# Reading an antibody interface with a Paenibacillus helix-turn-helix protein

The surface this antibody Fv covers has two parts: a helical stretch mixing hydrophobic and polar side chains, and a short loop with its flanking helices. It belongs to a helix-turn-helix conjugative transposon-like domain-containing protein from Paenibacillus.

Target sequence: MEAEGTRNPEGISHQFVETVKKAQNGDKASMEDILSLFSVDIEYLSKFIMLPREEAIQTLKIELMNIVYQDL

Starting antibody: VH: QVQLVQSGAEVKKPGASVKVSCKAFGYTFKDYLMHWVRQAPGQGLEWVGWIFLYKGNTRYAQKFQGRVTMTRDTSISTAYMELSRLRSDDTAVYYCARDLDIDDFWIIAYWGQGTMVTVSS VL: DIQMTQSPSSVSASVGDRVTIACQASQSIYNNLNWYQQRPGKAPQLLIYKASNLQSGVPSRFSGSGSGTDFTLTINSLQPEDFATYYCQQSNNLPETFGGGTKLEIK

The two are predicted to dock like this:
């Protein structure tokens, strides 16, 4: 919950950007936060991939991690 | 079950390059990080870097940046590490090793048998 | 880079003894500490991951504890096959780094 920053879109944007930067710089907790942030979306999208469920979820996590790592 | 088989020992002169291969068996090759770790004779373990086999993204320890290149060929389930401008202190056993799991990433779990690289004049 | 300090660098013990090995990180790594066993001439093997989780096939006489910066590997009732070198490794930040190792020798 981001009560203090919820009505500050710029504050939320800065926090997300900082999390991405930390993950790109090799901070595991930040990468885990990103994966968690998209976990519901990953579950939903996995239903439309022509693979067993666990494989589909794994593929989506791999894609997300690759996107985060691309800049470096 | 998971098995990593590395190429054979190499003897090189200073200034040369070496390319070590690591062939994977028993799992879906492209779905995992592959680490490279080295161990000089009588010394501890030193992380060299990893390659994310799906798209080939890499991360190298600063010490090796500019001298190491990690690649893969997913069609034959093989990862490669090339180290250039070899020095005598690059003499070590080089291990490839697979990550434990995508959910427990960066945990080095399944190791190849190692490849001895000797750099001597 | 996160420095990993292992102690002791070596220990002599007898079959049946209890041994503890310490590992200290230069900054908090939460529970992202892994332990490896390396027998002479062999590749390392993962024993414990995330401080306290036993890898499949590892005997229950091995246990790990700790969080933050201070971690311990405990081997209860040493067996002849446990005489090896043990390494801790942090998986919290890149570059991943290892402790200097602890050689466990027969007394």
């Amino acid at each position: 919950m981001e009560a203090e920053g919820t009505r500050n879109p710029e504050g939320i944007s800065h926090q997300f950007v900082e999390t991405v930067k930390k993950a790109q710089n090799g901070d595991k907790a930040s990468m885990e936060d990103i994966l968690s942030l998209f976990s519901v979306d990953i579950e939903y999208l996995s239903k439309f991939i022509m693979l067993p469920r666990e494989e589909a979820i794994q593929t989506l996590k791999i894609e997300l991690m690759n996107i985060v790592y691309q800049d470096l | 079950q998971v098995q990593l088989v590395q190429s054979g020992a190499e003897v090189k002169k200073p200034g040369a390059s070496v390319k070590v291969s690591c062939k994977a068996f028993g799992y879906t090759f492209k779905d995992y990080l592959m680490h490279w770790v080295r161990q000089a004779p009588g010394q501890g373990l030193e992380w060299v870097g990893w390659i994310f086999l799906y798209k080939g993204n890499t991360r190298y320890a600063q010490k090796f940046q500019g001298r190491v290149t990690m690649t893969r060929d997913t069609s034959i389930s093989t990862a490669y590490m090339e180290l250039s401008r070899l020095r005598s202190d690059d003499t070590a056993v080089y291990y490839c090793a697979r990550d434990l799991d995508i959910d427990d990433f960066w945990i080095i779990a399944y190791w190849g048998q190692g490849t001895m690289v000797t750099v001597s004049s | 880079d996160i420095q990993m300090t292992q102690s002791p660098s070596s220990v002599s013990a007898s079959v049946g003894d209890r041994v503890t090995i310490a590992c200290q990180a230069s900054q908090s790594i939460y529970n992202n500490l892994n332990w490896y066993q390396q027998r002479p001439g062999k590749a390392p093997q993962l024993l414990i991951y995330k401080a306290s989780n036993l890898q499949s096939g590892v005997p229950s006489r091995f246990s790990g504890s700790g969080s933050g910066t201070d971690f311990t590997l405990t081997i209860n009732s040493l067996q002849p096959e446990d005489f090896a070198t043990y390494y801790c490794q942090q998986s919290n930040n890149l570059p991943e780094t290892f402790g200097g190792g602890t050689k466990l020798e027969i007394k």

All structures here are computer models, and every effect on binding is predicted from them rather than measured. H: and L: mark the antibody's heavy and light chains, target residues have no prefix, and numbering runs sequentially along each chain. Each candidate is made from, and compared with, the reference: the best design so far.

## 1. L:Asn32Leu

Q: What follows when leucine replaces this CDR-L1 asparagine?

A: Computed binding goes down sharply. The asparagine only grazes Lys28, and the candidate has no reliable bound model. A hydrophobic group may be unwelcome beside that charge, though so faint a contact hardly explains the drop.

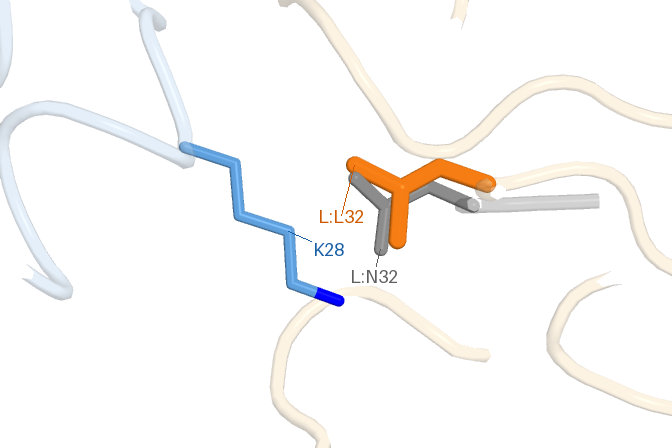
L:Asn32Leu beside Lys28, with the old side chain gray, the new one orange and the target's residues blue. Dashes in these pictures mark polar contacts in a single prediction; some don't hold up in repeat predictions, and the text doesn't count them.

## 2. H:Asp31Leu/H:Phe105Lys

Q: How do leucine in CDR-H1 and lysine in CDR-H3 fare together?

A: They score about level with the reference, which stays. H:Phe105 lies against Lys28, Met31, Glu32 and Met65, and its backbone hydrogen-bonds to Lys28; the lysine instead lies along Ile62 and Met65. New contacts may compensate: H:Leu31 meets Glu55 and bonds through its backbone to Gln58, while H:Asp104 forms a salt bridge with Lys28, albeit near the like-charged Glu32.

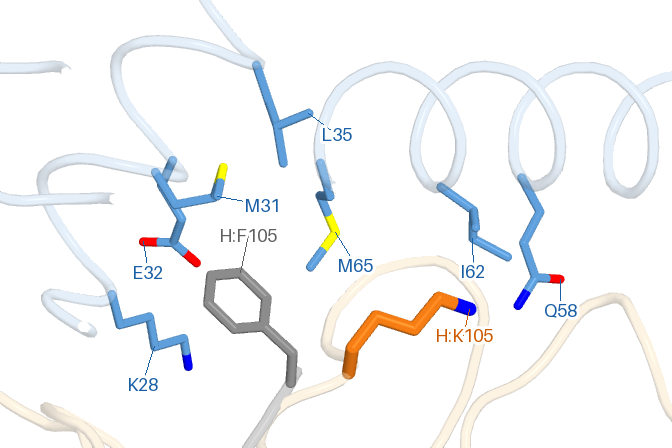
H:Phe105Lys among target residues including Lys28, Met31, Glu32, Ile62 and Met65.

## 3. H:Trp106Asp

Q: What does trading this CDR-H3 tryptophan for aspartate do?

A: The candidate is predicted to bind far worse. The tryptophan covers Gly26, Asp27 and Lys28, and without it the antibody's placement is uncertain. Aspartate probably supplies too little surface and may repel Asp27.

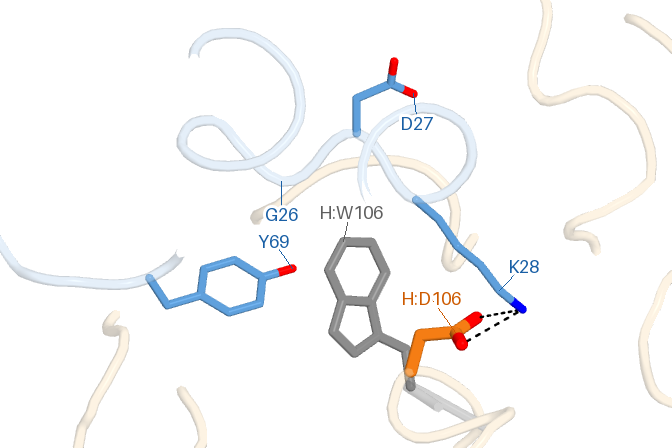
H:Trp106Asp with Gly26, Asp27, Lys28 and Tyr69.

## 4. L:Asn92Asp

Q: What if this CDR-L3 amide becomes an acid?

A: Computed binding is essentially unchanged, and the swap is not kept. The backbone-to-backbone hydrogen bond with Lys28 survives, plausibly because it needs no particular side chain. The new charge sits near Asp27, and H:Phe52 gains contact with Tyr69.

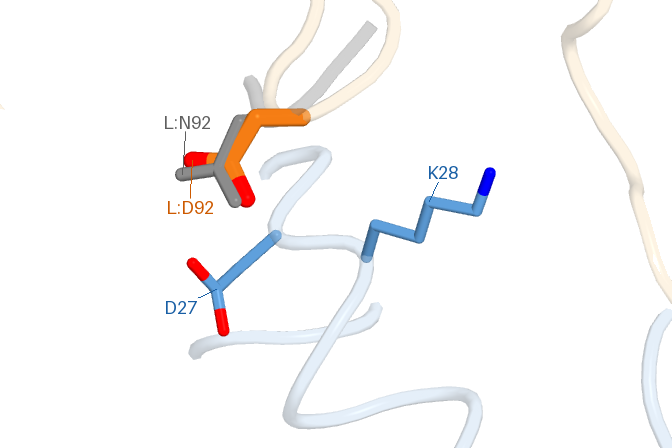
L:Asn92Asp next to Asp27 and Lys28.

## 5. H:Tyr32Arg/L:Leu94Gly

Q: Where does arginine in CDR-H1, plus glycine in CDR-L3, leave the design?

A: It comes out far behind in the prediction, with no dependable complex. In the reference, H:Tyr32 brushes Gln58, while L:Leu94 rests on Gly26 and shares a backbone hydrogen bond with it. Glycine could remove that packing and loosen the loop, but neither swap is tested alone.

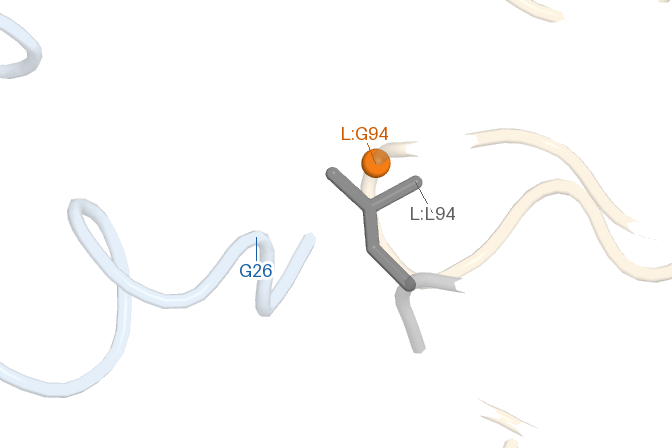
L:Leu94Gly beside Gly26.

## 6. H:Tyr32Leu/H:Phe105Lys

Q: How does the CDR-H3 lysine do with a different CDR-H1 partner?

A: This pair scores far below the reference. Both aromatic rings are gone, and the new contacts cannot be trusted. Since candidate 2 tolerates the same lysine, either H:Tyr32 matters more than its light touch on Gln58 suggests, or the lysine needs compensation that is missing here.

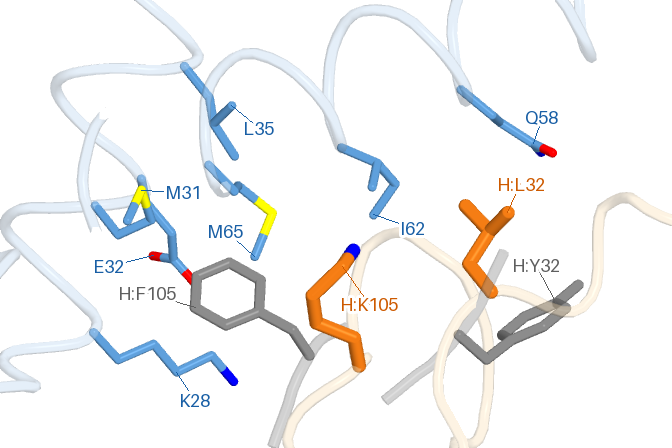
H:Tyr32Leu/H:Phe105Lys with target residues including Lys28, Met31, Gln58 and Met65.

## 7. H:Asp104Gln/L:Asn92Ser

Q: What comes of glutamine in CDR-H3 with serine in CDR-L3?

A: The candidate is predicted to bind better and becomes the reference. The serine keeps the backbone bond to Lys28. H:Asp104 only skims Lys28, and its replacement makes no lasting contact. H:Phe52 picks up Tyr69, but it also does so in candidate 4 without benefit. The contacts leave the gain unexplained, and neither swap can claim it alone.

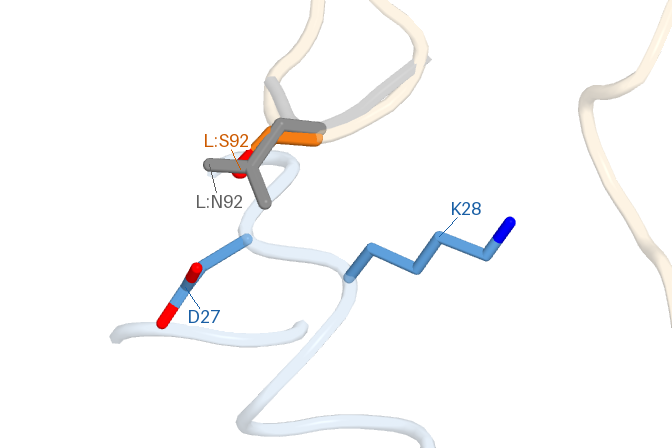
L:Asn92Ser near Asp27 and Lys28.

## 8. L:Tyr30Ser

Q: What happens when this CDR-L1 tyrosine shrinks to serine?

A: The prediction is roughly a tie, so the tyrosine stays. Its ring just reaches Ala29, whereas serine has no persistent contact, suggesting that this edge of the interface contributes little.

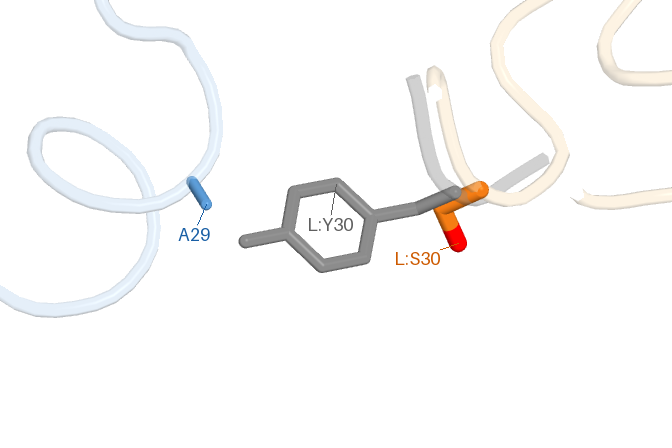
L:Tyr30Ser beside Ala29.

## 9. H:Arg59Glu

Q: How does reversing this CDR-H2 charge play out?

A: Computed binding goes down steeply, and no convincing complex emerges. The arginine donates a hydrogen bond to the Gln24 backbone and leans on Tyr69. Glutamate is shorter and cannot donate that bond, which likely contributes to the loss.

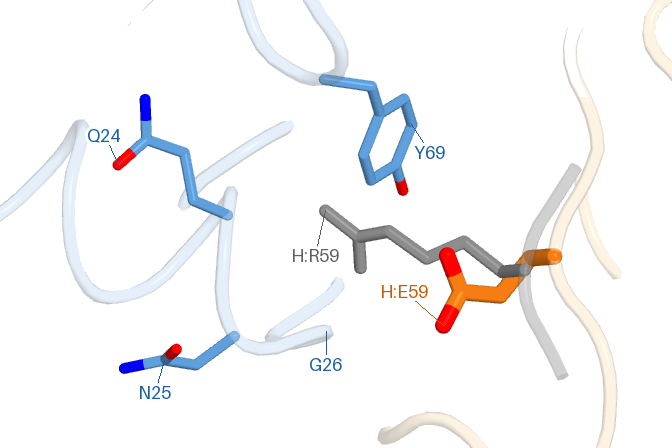
H:Arg59Glu with Gln24, Asn25, Gly26 and Tyr69.

## 10. L:Asn93Ser

Q: What does a second serine swap in CDR-L3 bring?

A: It scores about the same as the reference and is not carried forward. Asparagine lightly touches Gly26 and Asp27, and serine only Gly26, so there seems little to lose in this reference.

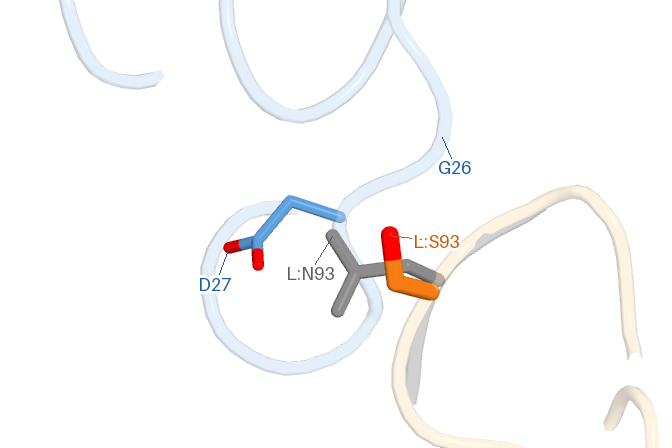
L:Asn93Ser alongside Gly26 and Asp27.

## 11. H:Asp31Val

Q: How does valine compare with aspartate here in CDR-H1?

A: Valine comes out behind in the prediction. It exchanges glancing contacts with Gln58, Thr59 and Ile62 for packing against Glu55. Elsewhere, H:Phe105 gains Leu35 while H:Phe52 loses Tyr69. That shift may matter more than hydrophobicity itself, since leucine is tolerated here within candidate 2.

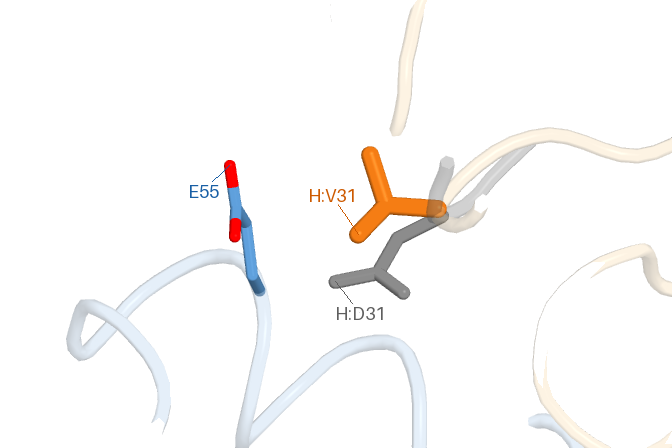
H:Asp31Val near Glu55, with the old binder laid onto the new pose.

## 12. H:Phe105Arg/H:Ile107Thr

Q: What results from making two hydrophobic CDR-H3 residues polar?

A: The pair is predicted to bind much worse, and its bound arrangement is unresolved. Arginine may fit poorly where phenylalanine meets Met31 and Met65, although lysine is tolerated in candidate 2. H:Ile107 scarcely reaches Lys28 but could support the loop, so either swap may be responsible.

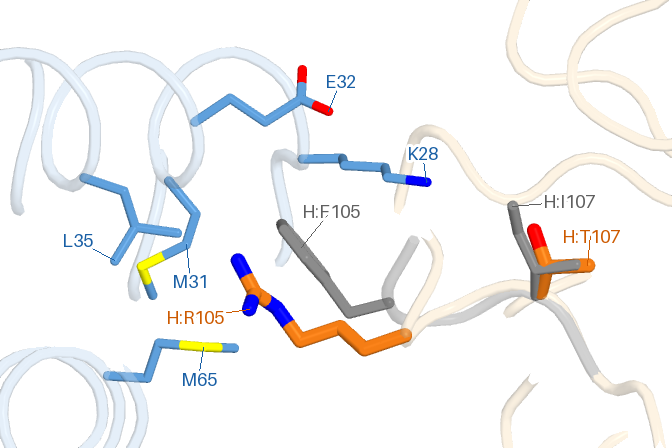
H:Phe105Arg/H:Ile107Thr laid onto the earlier design's pose, with Lys28, Met31, Glu32, Leu35 and Met65.

## 13. H:Phe52Gln

Q: What if this CDR-H2 ring gives way to an amide?

A: Computed binding goes up greatly, making this the reference. Phenylalanine touches Ile62, Met65, Asn66 and Tyr69; glutamine keeps only Asn66 and Tyr69. Hydrogen bonds appear from H:Arg59 to the Tyr69 backbone and from L:Asn93 to Asp27, while H:Phe105 gains Leu35 and H:Ile102 loses Met65. A flexible polar side chain may suit Asn66 and let the whole interface settle differently.

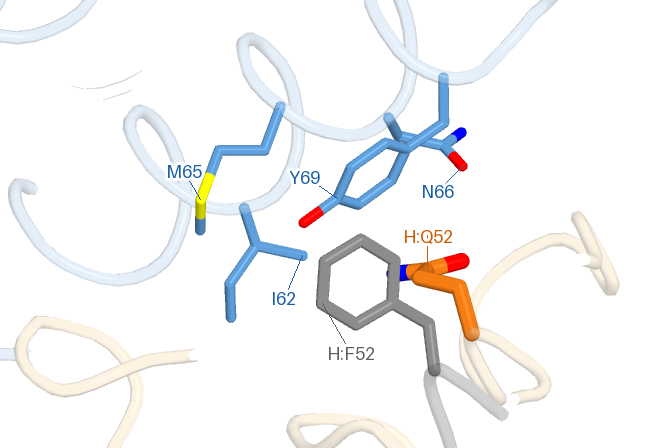
H:Phe52Gln with Ile62, Met65, Asn66 and Tyr69.

## 14. H:Gln104Ser

Q: What is the effect of shortening this CDR-H3 side chain?

A: Predicted binding holds about steady, and glutamine is retained. Neither residue engages the target consistently. L:Asn32 gains a hydrogen bond to Lys28 while H:Tyr54 loses Ile62, changes that may offset each other.

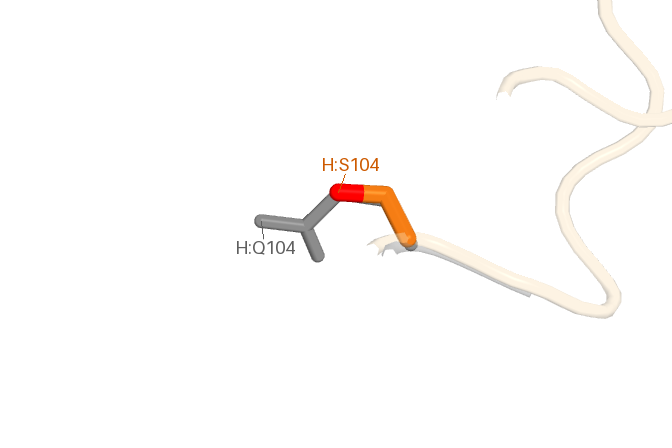
H:Gln104Ser, with no target residue close enough to be drawn.

## 15. H:Leu53Pro

Q: How does proline fare in place of this CDR-H2 leucine?

A: It scores above the reference and is kept. Neither side chain has a stable target contact, and H:Lys55 loses its packing against Asn66, so contacts do not explain the gain. Proline restricts the backbone and might hold the loop in a useful shape.

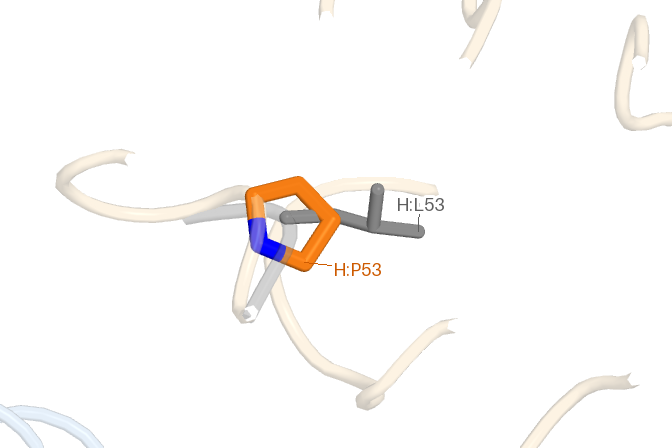
H:Leu53Pro, with no target residue near enough to show.

## The best design and what the target favors

Candidate 15 is the best overall, carrying H:Phe52Gln/H:Leu53Pro/H:Asp104Gln/L:Asn92Ser. It is predicted to bind far better than the start, and its interface is modelled with confidence.

Final antibody: VH: QVQLVQSGAEVKKPGASVKVSCKAFGYTFKDYLMHWVRQAPGQGLEWVGWIQPYKGNTRYAQKFQGRVTMTRDTSISTAYMELSRLRSDDTAVYYCARDLDIDQFWIIAYWGQGTMVTVSS VL: DIQMTQSPSSVSASVGDRVTIACQASQSIYNNLNWYQQRPGKAPQLLIYKASNLQSGVPSRFSGSGSGTDFTLTINSLQPEDFATYYCQQSSNLPETFGGGTKLEIK

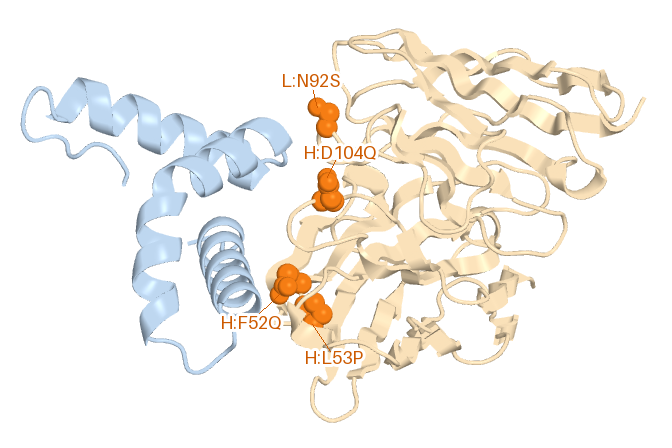
The final complex, with the target pale blue, the binder pale orange and side chains that differ from the start as orange spheres.

Along the helical stretch, the predictions favor polar partners for Asn66, which hydrogen-bonds to H:Gln52 and H:Asn57 in the final model. Aromatics flank them: H:Trp50 against Tyr69, and H:Tyr54 against Ile62 and Glu63. H:Ile102 adds hydrophobic packing on Ile62, and acidic H:Asp103 pairs with Lys61. The long, positive H:Arg59 bonds to the Gln24 and Tyr69 backbones and forms a salt bridge with Asp71.

Around the short loop, they favor large rings, with H:Trp106 over Gly26 to Lys28 and H:Phe105 reaching Met31 and Met65. L:Ser92 and L:Leu94 supply backbone hydrogen bonds. Away from direct contact, H:Pro53 is favored over leucine.

The predictions argue against acids replacing H:Arg59 or H:Trp106, leucine replacing L:Asn32, valine replacing H:Asp31, and a return to H:Phe52. Changes to H:Tyr32, H:Phe105, H:Ile107 and L:Leu94 also call for caution, though that evidence comes only from paired swaps.